# A nanobody against an Alba-like protein

The target is a DNA/RNA-binding protein Alba-like domain-containing protein from Blepharisma stoltei, possibly a single domain of it. The site is mostly helical, with a few loop residues at its edges, and mixes aromatic and charged side chains. The binder is a 122-residue nanobody.

Target sequence: MESEDNTIKVSAKSNPGSYIFEGKEKLKSKGSVAFHAIGGSIVNAVRASERLIDLGYATLTKFETSCIDEKDFNGQPRKVYKVVLQLARTPDFDSIYDEFEKKRATKN

Starting nanobody: QVQLVESGGGVVQAGGSLRLSCAASGSTSSIFIMAWYRQAPGNVRRLVAAIFIADNKLNYEDSVRGRFTISRDNAENTVSLQMNSLKPEDTAIYYCNVYLNGDDDDYDNESWGQGTQVTVSS

This is the structural model for those sequences.
């Protein structure tokens, strides 16, 4: 079931393009998106955020870091680092979104 | 290359249901998003629903949420759109779309079907 909130939990395993696609759609439907990432998935969150900003869809409104104390699979203490990158859509979002979709529709 | 074959379009009365199906063939192992788009007369083509292959997460346009269900059959590389409680504003050409192995700017790495007409009469 699709969540009503603007949060996307980022995985290191998924294709980076998936988060750009999903982020763009959250910006369209909710006006904002928040990428939540831990450890190895942080780079994918940064890539998706930066691409959405570079393309003109969004601006960065929050960048938060935190550290969580957890236990590894052996029960030993370890620190896990988390980021939250929050983006808000730009005034030009709708025109940029529609232009992109027009190009896709006429490409073939 | 991926080839897409759509089926299931037609004419239906308001309140009725249709099920669209799209079979993918060719180099399908690269697909990471399968989606349905629609284009009403005089409008741009817009996303209706998408399914992300890695985690089966679903995305729906707000106007169809609760009425349409996207699903995927792993064995057949088939994506379907169950459309219930159809309204005249759902009238459009519906297109199957797949995204392949995405880099940041992935416009060139997709395939479209030819489209299937859905007409909802009042």
């Amino acid at each position: 079931m699709e969540s009503e909130d603007n949060t996307i939990k980022v995985s290191a395993k998924s294709n980076p393009g998936s988060y750009i696609f999903e982020g763009k759609e959250k910006l369209k439907s909710k006006g904002s998106v928040a990428f939540h990432a831990i450890g190895g998935s942080i780079v994918n969150a940064v890539r998706a955020s930066e691409r959405l900003i570079d393309l003109g869809y969004a601006t960065l409104t929050k960048f938060e870091t935190s550290c969580i104390d957890e236990k590894d699979f052996n029960g030993q203490p370890r620190k896990v680092y988390k980021v939250v990158l929050q983006l808000a859509r730009t005034p030009d979002f709708d025109s940029i979104y529609d232009e992109f979709e027009k190009k896709r529709a006429t490409k073939n | 290359q991926v080839q897409l074959v759509e089926s299931g379009g037609g004419v239906v009365q308001a309140g009725g249901s249709l099920r669209l199906s799209c079979a993918a063939s060719g180099s399908t192992s690269s697909i990471f998003i399968m989606a349905w788009y629609r284009q009403a007369p005089g409008n741009v083509r817009r996303l209706v629903a998408a399914i992300f292959i890695a985690d089966n997460k679903l995305n729906y346009e707000d106007s169809v949420r609760g009425r349409f269900t996207i699903s995927r059959d792993n064995a057949e590389n088939t994506v379907s759109l169950q459309m219930n409680s159809l309204k005249p504003e759902d009238t459009a050409i519906y297109y199957c779309n797949v995204y392949l192995n995405g880099d940041d700017d992935d416009y060139d790495n997709e395939s479209w079907g030819q489209g299937t007409q859905v007409t909802v009469s009042s």

All structures and binding effects here are computed, not measured. Residues are numbered sequentially along each chain, without an antibody numbering scheme. Every replacement is in the binder, and each design is compared with the reference, the best design up to that point.

## CDR1 and CDR2 around target Phe21

Does the Phe52Tyr design bind more tightly than the reference? No, it is predicted to bind less tightly. Binder Phe52, in CDR2, lies against target Ser18, Phe21 and Glu22. Tyrosine adds only a hydroxyl, which may be hard to accommodate here, but the design has no reliable binding pose with which to check that.

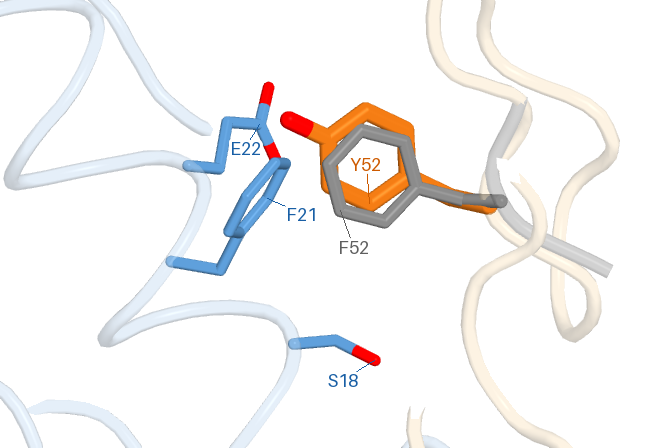
Phe52Tyr beside target Ser18, Phe21 and Glu22, with the old side chain gray, the new one orange and target residues blue. The close-ups each come from a single predicted structure, whose polar contacts are dashed; some don't hold up in repeat predictions, and the text doesn't count them.

If Ile33Val were the only difference, would binding remain the same? No, it would be expected to decrease. Binder Ile33, in CDR1, rests on target Phe21. Valine is a carbon shorter and may cover that ring less well, although its placement remains uncertain.

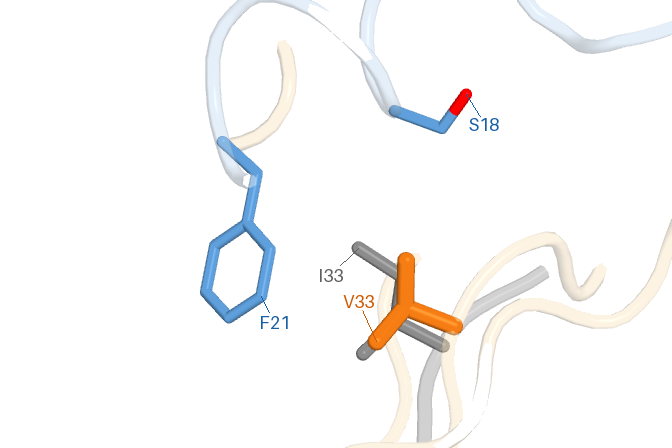
Ile33Val with target Ser18 and Phe21.

Will the target be bound less tightly after Ile33Phe? Yes, far less tightly, according to the prediction. No dependable pose emerges. Since smaller and larger hydrophobic side chains both lose, the space beside target Phe21 seems to suit isoleucine's particular shape.

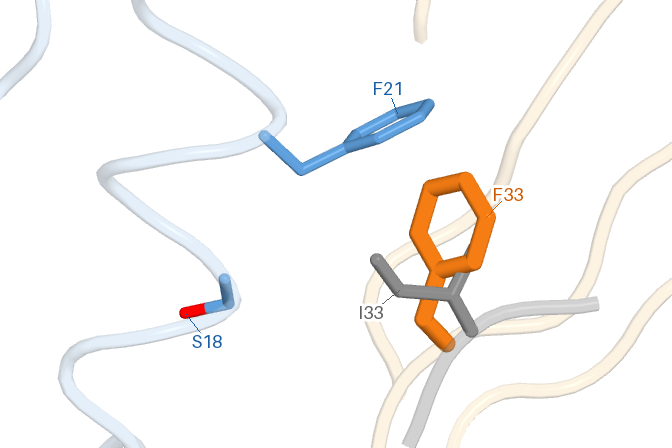
Ile33Phe with target Ser18 and Phe21.

## CDR3 and the neighboring loops

How would Gly102His with Tyr107Leu change the interaction? The pair is predicted to weaken it. Both positions are in CDR3. Binder Gly102 grazes target Asn15 and Gly17, and histidine grazes only Asn15. Binder Tyr107 lies against target Phe100 and Arg104, whereas leucine meets Gly17, Ile20 and Phe21.

Binder Asp105 also switches its salt bridge from target Arg51 to Arg47, and binder Asp108 gains a backbone hydrogen bond with target Lys107. The loop appears to rearrange, and neither replacement can be blamed separately.

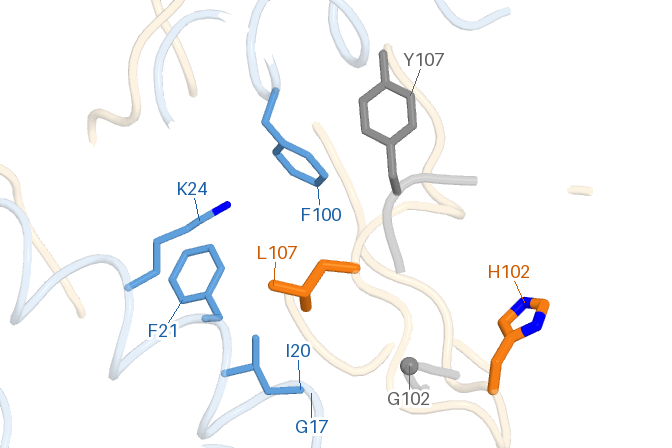
Tyr107Leu and Gly102His near target Gly17, Ile20, Phe21 and Phe100, with the old binder laid onto the new pose.

Would a design with Ile33Trp and Ala54His bind better or worse? Far worse, in the model. Binder Ile33 sits on target Phe21, while Ala54, in CDR2, only brushes target Ser14. The design cannot be placed with confidence. Crowding at position 33 would fit the phenylalanine result, but the histidine may contribute too.

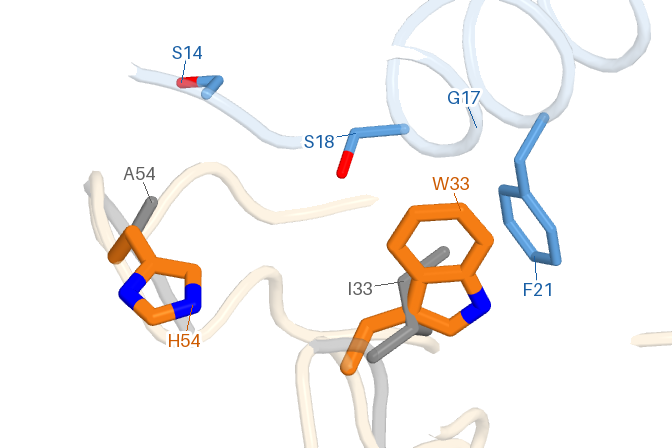
Ile33Trp and Ala54His near target Ser14, Ser18 and Phe21, with the variant laid onto the earlier design's pose.

What happens when the binder carries Phe32Leu and Tyr107His? Predicted binding deteriorates sharply. Binder Phe32, in CDR1, covers target Asn15, Gly17 and Ser18, and Tyr107 meets target Phe100 and Arg104. One ring disappears and the other becomes smaller and more polar. Either could matter, and no trustworthy pose helps to separate them.

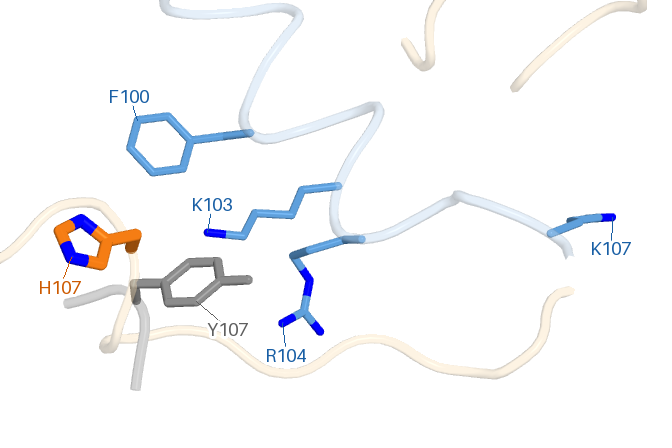
Tyr107His with target Phe100, Arg104 and Lys107.

Does the Phe32Tyr design bind more tightly than the reference? Yes, it is predicted to, and it becomes the reference. Tyrosine covers the same target residues as phenylalanine: Asn15, Gly17 and Ser18. A hydroxyl may suit these polar surroundings, but the unchanged contacts do not explain the gain.

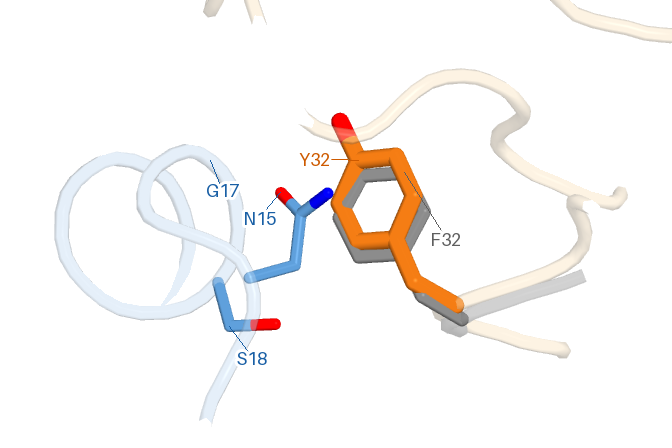
Phe32Tyr with target Asn15, Gly17 and Ser18.

If Tyr107Trp were the only difference, would binding remain the same? Yes, computed binding stays about level, so tyrosine is kept. In this reference, binder Tyr107 touches target Phe21 and Phe100. Tryptophan keeps Phe100 and trades Phe21 for Leu55, plausibly an even exchange of hydrophobic contact. Binder Gly113 also gains a backbone hydrogen bond with target Asn108.

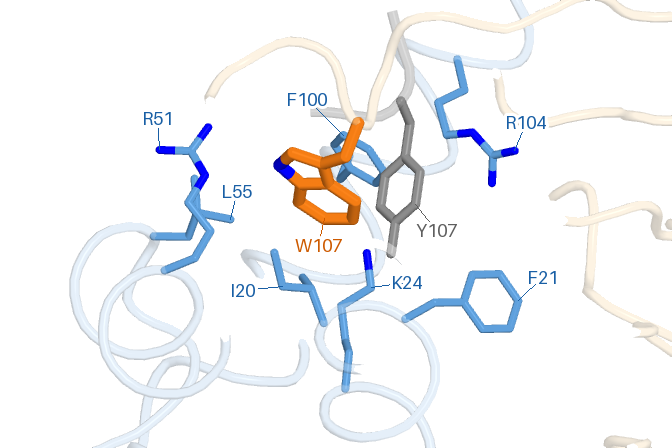
Tyr107Trp among target Phe21, Leu55 and Phe100.

## The edges of CDR2 and CDR3

Will the target be bound less tightly after Asn59Gly? Yes, the predicted loss is large. Binder Asn59, in CDR2, makes only glancing contact with target Glu25, and glycine makes no lasting contact. Elsewhere, binder Asn97 loses its hydrogen bond to target Arg104, while Tyr107 gains one to target Lys24. So small a direct contact hardly explains the loss; glycine's flexibility may unsettle the binding face.

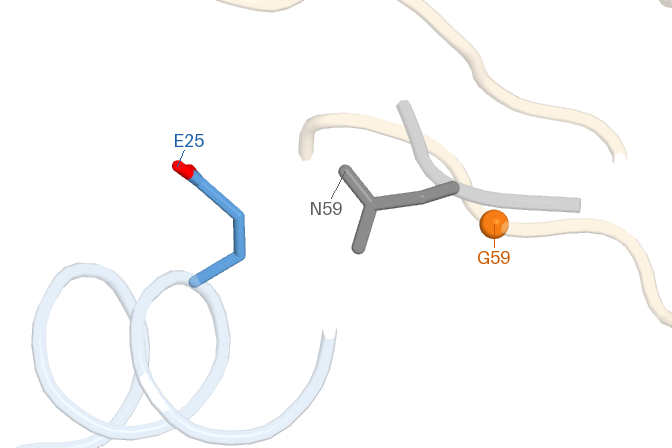
Asn59Gly with target Glu25.

How would Asp103Ser change the interaction? It likely wouldn't change the predicted strength, and the reference stays. Binder Asp103, in CDR3, has a backbone hydrogen bond with target Arg47, while serine has no persistent target contact. That bond and the negative charge both appear dispensable.

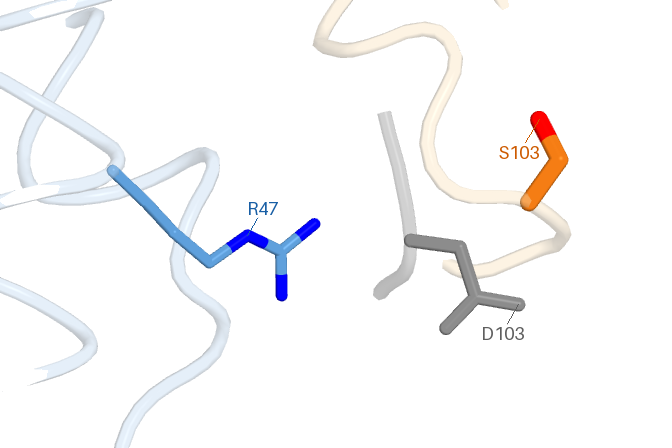
Asp103Ser with target Arg47.

Would a design with Asn59Lys and Tyr107Leu bind better or worse? Worse, by the prediction. Binder Lys59 settles against target Glu25, which asparagine only skims, but forms no salt bridge. Leucine again meets target Gly17, Ile20 and Phe21, giving up tyrosine's contact with Phe100. Both leucine designs lose that contact and fare worse, which is suggestive, though each carries another replacement.

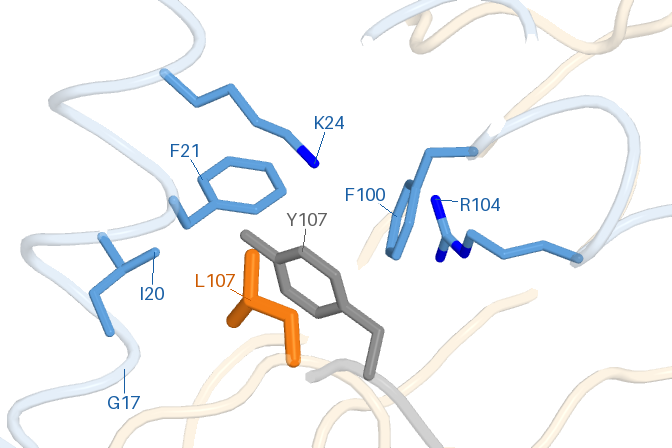
Tyr107Leu among target Gly17, Ile20, Phe21 and Phe100.

## Around target Arg104 and Asn15

What happens when the binder carries Tyr99Phe? Modelled binding improves, making this design the reference. Binder Tyr99, in CDR3, lies against target Phe21 and Arg104 and hydrogen-bonds to the arginine. Phenylalanine keeps both packing contacts without that bond. Perhaps the bond does not repay the cost of taking the hydroxyl out of water.

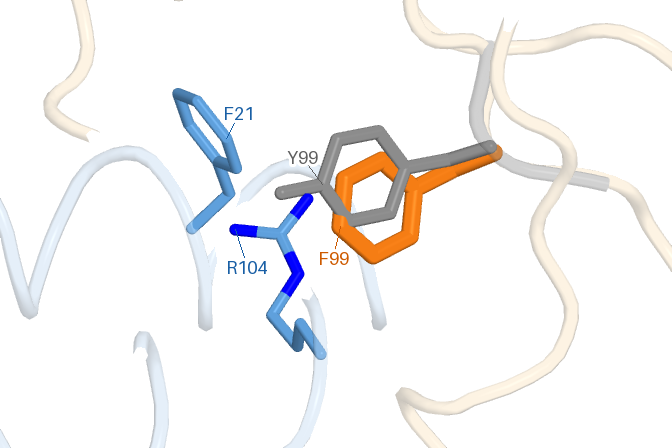
Tyr99Phe with target Phe21 and Arg104.

Does a design with Tyr107Trp and Glu110Ser bind more tightly than the reference? Yes, tighter binding is predicted, and both replacements are carried forward. Here binder Tyr107 touches target Ile20, Phe21, Lys24 and Phe100, while tryptophan touches Ile20, Leu55 and Phe100. Also in CDR3, binder Glu110 packs and forms a salt bridge with target Arg104, whereas serine offers it a hydrogen bond.

Binder Asp108 gains contact with target Phe100, and binder Trp112 with target Ala105, while binder Tyr37 stops packing against Arg104. The smaller serine may let its neighbors settle differently, but this comparison credits only the pair.

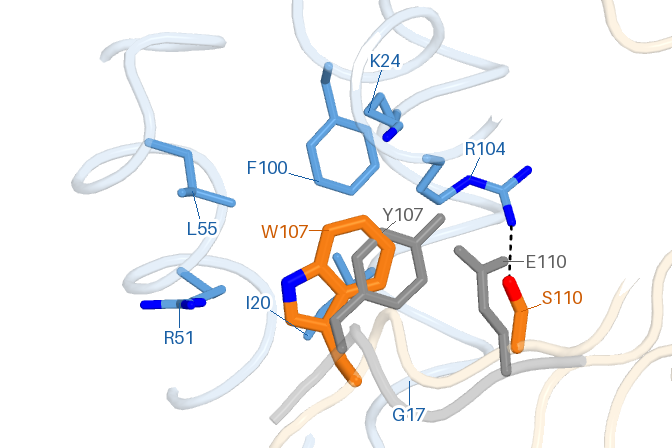
Tyr107Trp and Glu110Ser with target Ile20, Leu55, Phe100 and Arg104.

If Tyr32Gln were the only difference, would binding remain the same? No, it would be expected to fall steeply. Binder Tyr32 spans target Asn15, Gly17 and Ser18, but glutamine retains only Asn15. Polarity alone seems insufficient: a flat ring probably fits the surface left open by the target's glycine.

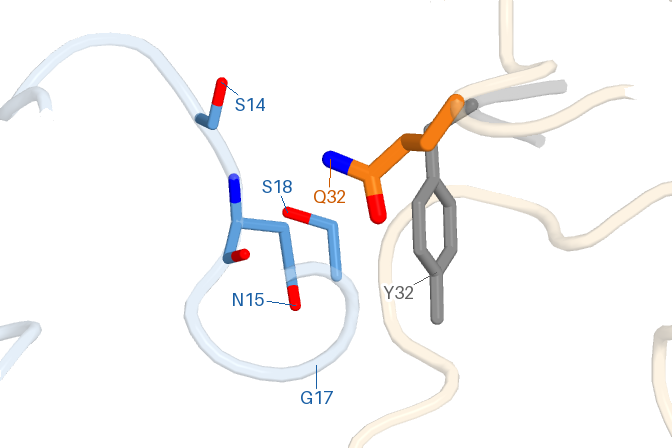
Tyr32Gln with target Asn15, Gly17 and Ser18.

## CDR3 across the target helices

Will the target be bound less tightly after Ala54Thr and Trp107Tyr? No, about equally tightly in the model, so neither is adopted. Binder Thr54 makes fuller contact with target Ser14 than alanine does. Tyrosine keeps target Ile20 but leaves Leu55 and Phe100 for Pro16 and Gly17.

Binder Asp105 gains a backbone hydrogen bond and Asp106 a salt bridge, both with target Arg51, and binder Asp108 meets target Arg104. These gains may offset the lost packing.

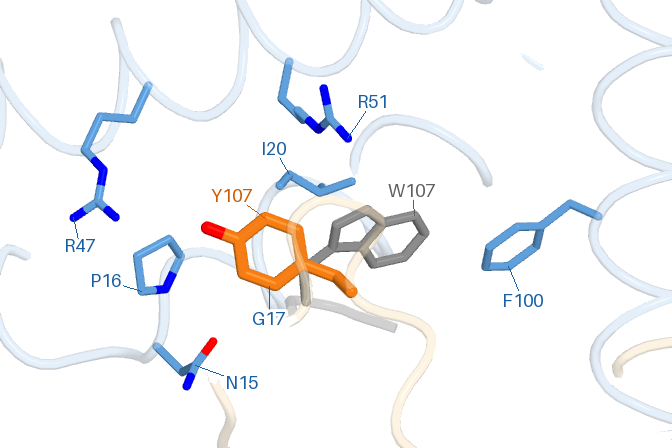
Trp107Tyr with target Pro16, Gly17, Ile20 and Phe100.

How would Phe99Arg change the interaction? Little change is predicted, and phenylalanine stays. Binder Arg99 still lies on target Phe21, but it no longer packs against Arg104 and brings positive charge near both Lys24 and Arg104. Meanwhile, binder Ala54 closes on target Ser14, Gly102 bonds backbone to backbone with target Gly17, and Asn101's hydrogen bond to target Asn15 becomes a backbone one. These shifts may compensate for the repulsion.

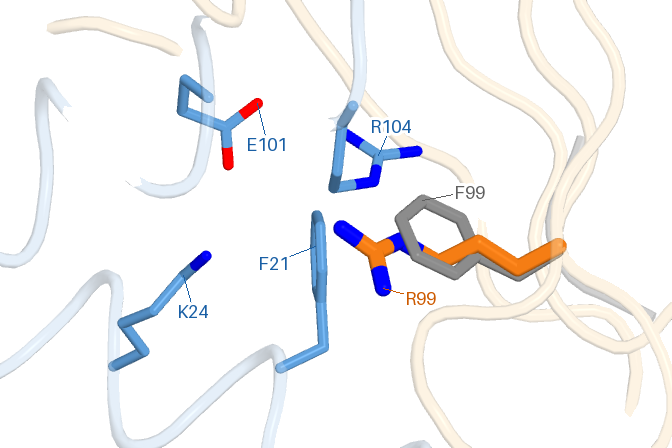
Phe99Arg with target Phe21, Lys24 and Arg104.

Would the Asp108Ile design bind better or worse? Worse than the reference, as computed. Both side chains at this CDR3 position rest on target Phe100, so the contacts do not account for the loss. Aspartate's charge may suit nearby target Arg104 and Lys107, or it may help shape the loop.

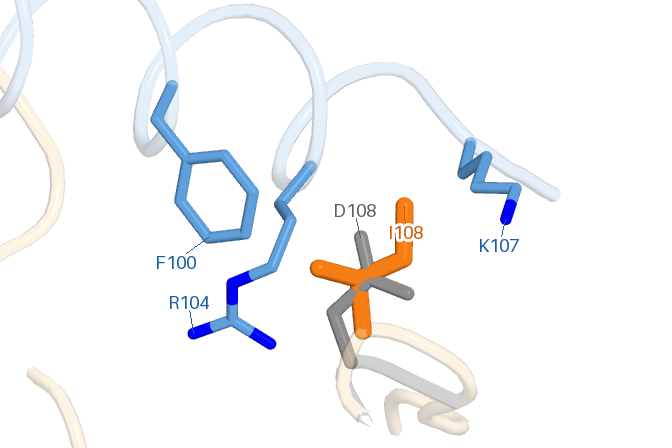
Asp108Ile with target Phe100, Arg104 and Lys107.

What happens when the binder carries Trp107Tyr alone? Predicted binding stays about level, and tryptophan remains. Tyrosine again keeps target Ile20 and exchanges Leu55 and Phe100 for Pro16 and Gly17, now with a hydrogen bond to target Arg47. Either ring seems to serve, so Phe100 contact from this position is not essential. This also points to Glu110Ser as the likelier source of the earlier paired gain.

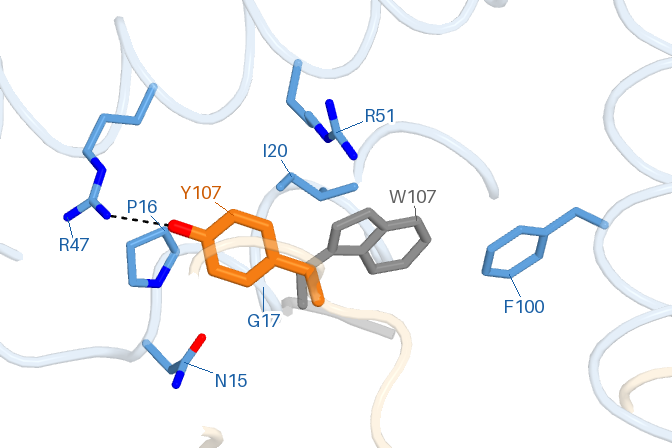
Trp107Tyr with target Pro16, Gly17, Ile20, Arg47 and Phe100.

Does the Asp104Val design bind more tightly than the reference? Yes, it is predicted to, and it becomes the reference. Binder Asp104, in CDR3, has no stable target contact. Valine nestles against target Pro16, Arg47 and Arg51 and makes a backbone hydrogen bond with Arg51. Arginine has a hydrocarbon stem as well as a charged tip, which may explain why a nonpolar residue suits this spot.

The shifts at binder Ala54, Asn101 and Gly102 seen with Phe99Arg recur. They brought no net gain there, so valine's own contacts are the more plausible cause.

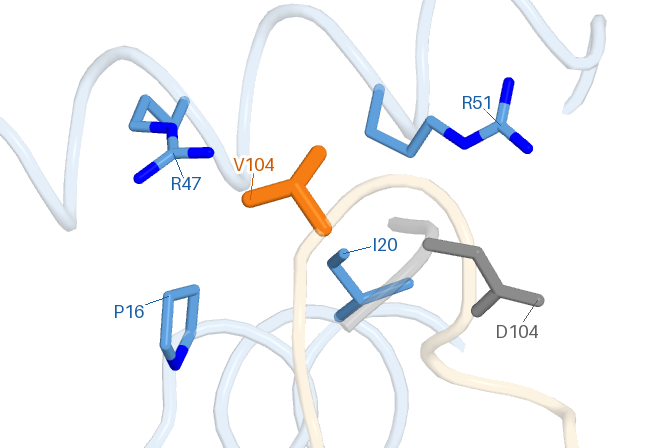
Asp104Val with target Pro16, Arg47 and Arg51, with the old binder laid onto the new pose.

## The complete interface

The best design overall carries Phe32Tyr, Tyr99Phe, Asp104Val, Tyr107Trp and Glu110Ser. It is predicted to bind far better than the starting nanobody, and its interface is modelled with confidence.

Final nanobody: QVQLVESGGGVVQAGGSLRLSCAASGSTSSIYIMAWYRQAPGNVRRLVAAIFIADNKLNYEDSVRGRFTISRDNAENTVSLQMNSLKPEDTAIYYCNVFLNGDVDDWDNSSWGQGTQVTVSS

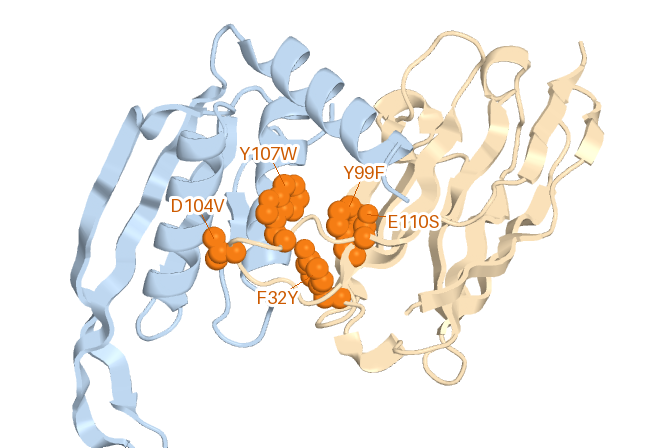
The final complex, with the target pale blue, the binder pale orange and side chains that differ from the start as orange spheres.

## What this target wants from a binder

The predictions favor closely fitted hydrophobic side chains around target Phe21, with isoleucine at binder position 33 and phenylalanine at 52. At 99, phenylalanine outperforms tyrosine, though arginine is tolerated. Position 32 needs a ring, preferably tyrosine, over target Asn15, Gly17 and Ser18.

Further along CDR3, they favor valine at 104 against target Pro16, Arg47 and Arg51, tryptophan or tyrosine at 107 beside target Ile20, aspartate at 108 and probably serine at 110. Binder Tyr37, Asn97 and Ser110 hydrogen-bond to target Arg104, with Trp112 packed against it. Salt bridges join binder Arg46 to target Asp98 and binder Lys57 to target Glu22. Of these polar positions, 37, 46, 57 and 97 are untested, as is Trp112.

The predictions argue against resizing binder Ile33, adding a hydroxyl at 52, removing the ring at 32, or placing glycine at 59 or isoleucine at 108. Leucine and histidine at 107 are suspect, though tried only in pairs. An extra hydrogen bond or salt bridge does not by itself promise tighter predicted binding; on this surface, fit appears to matter more.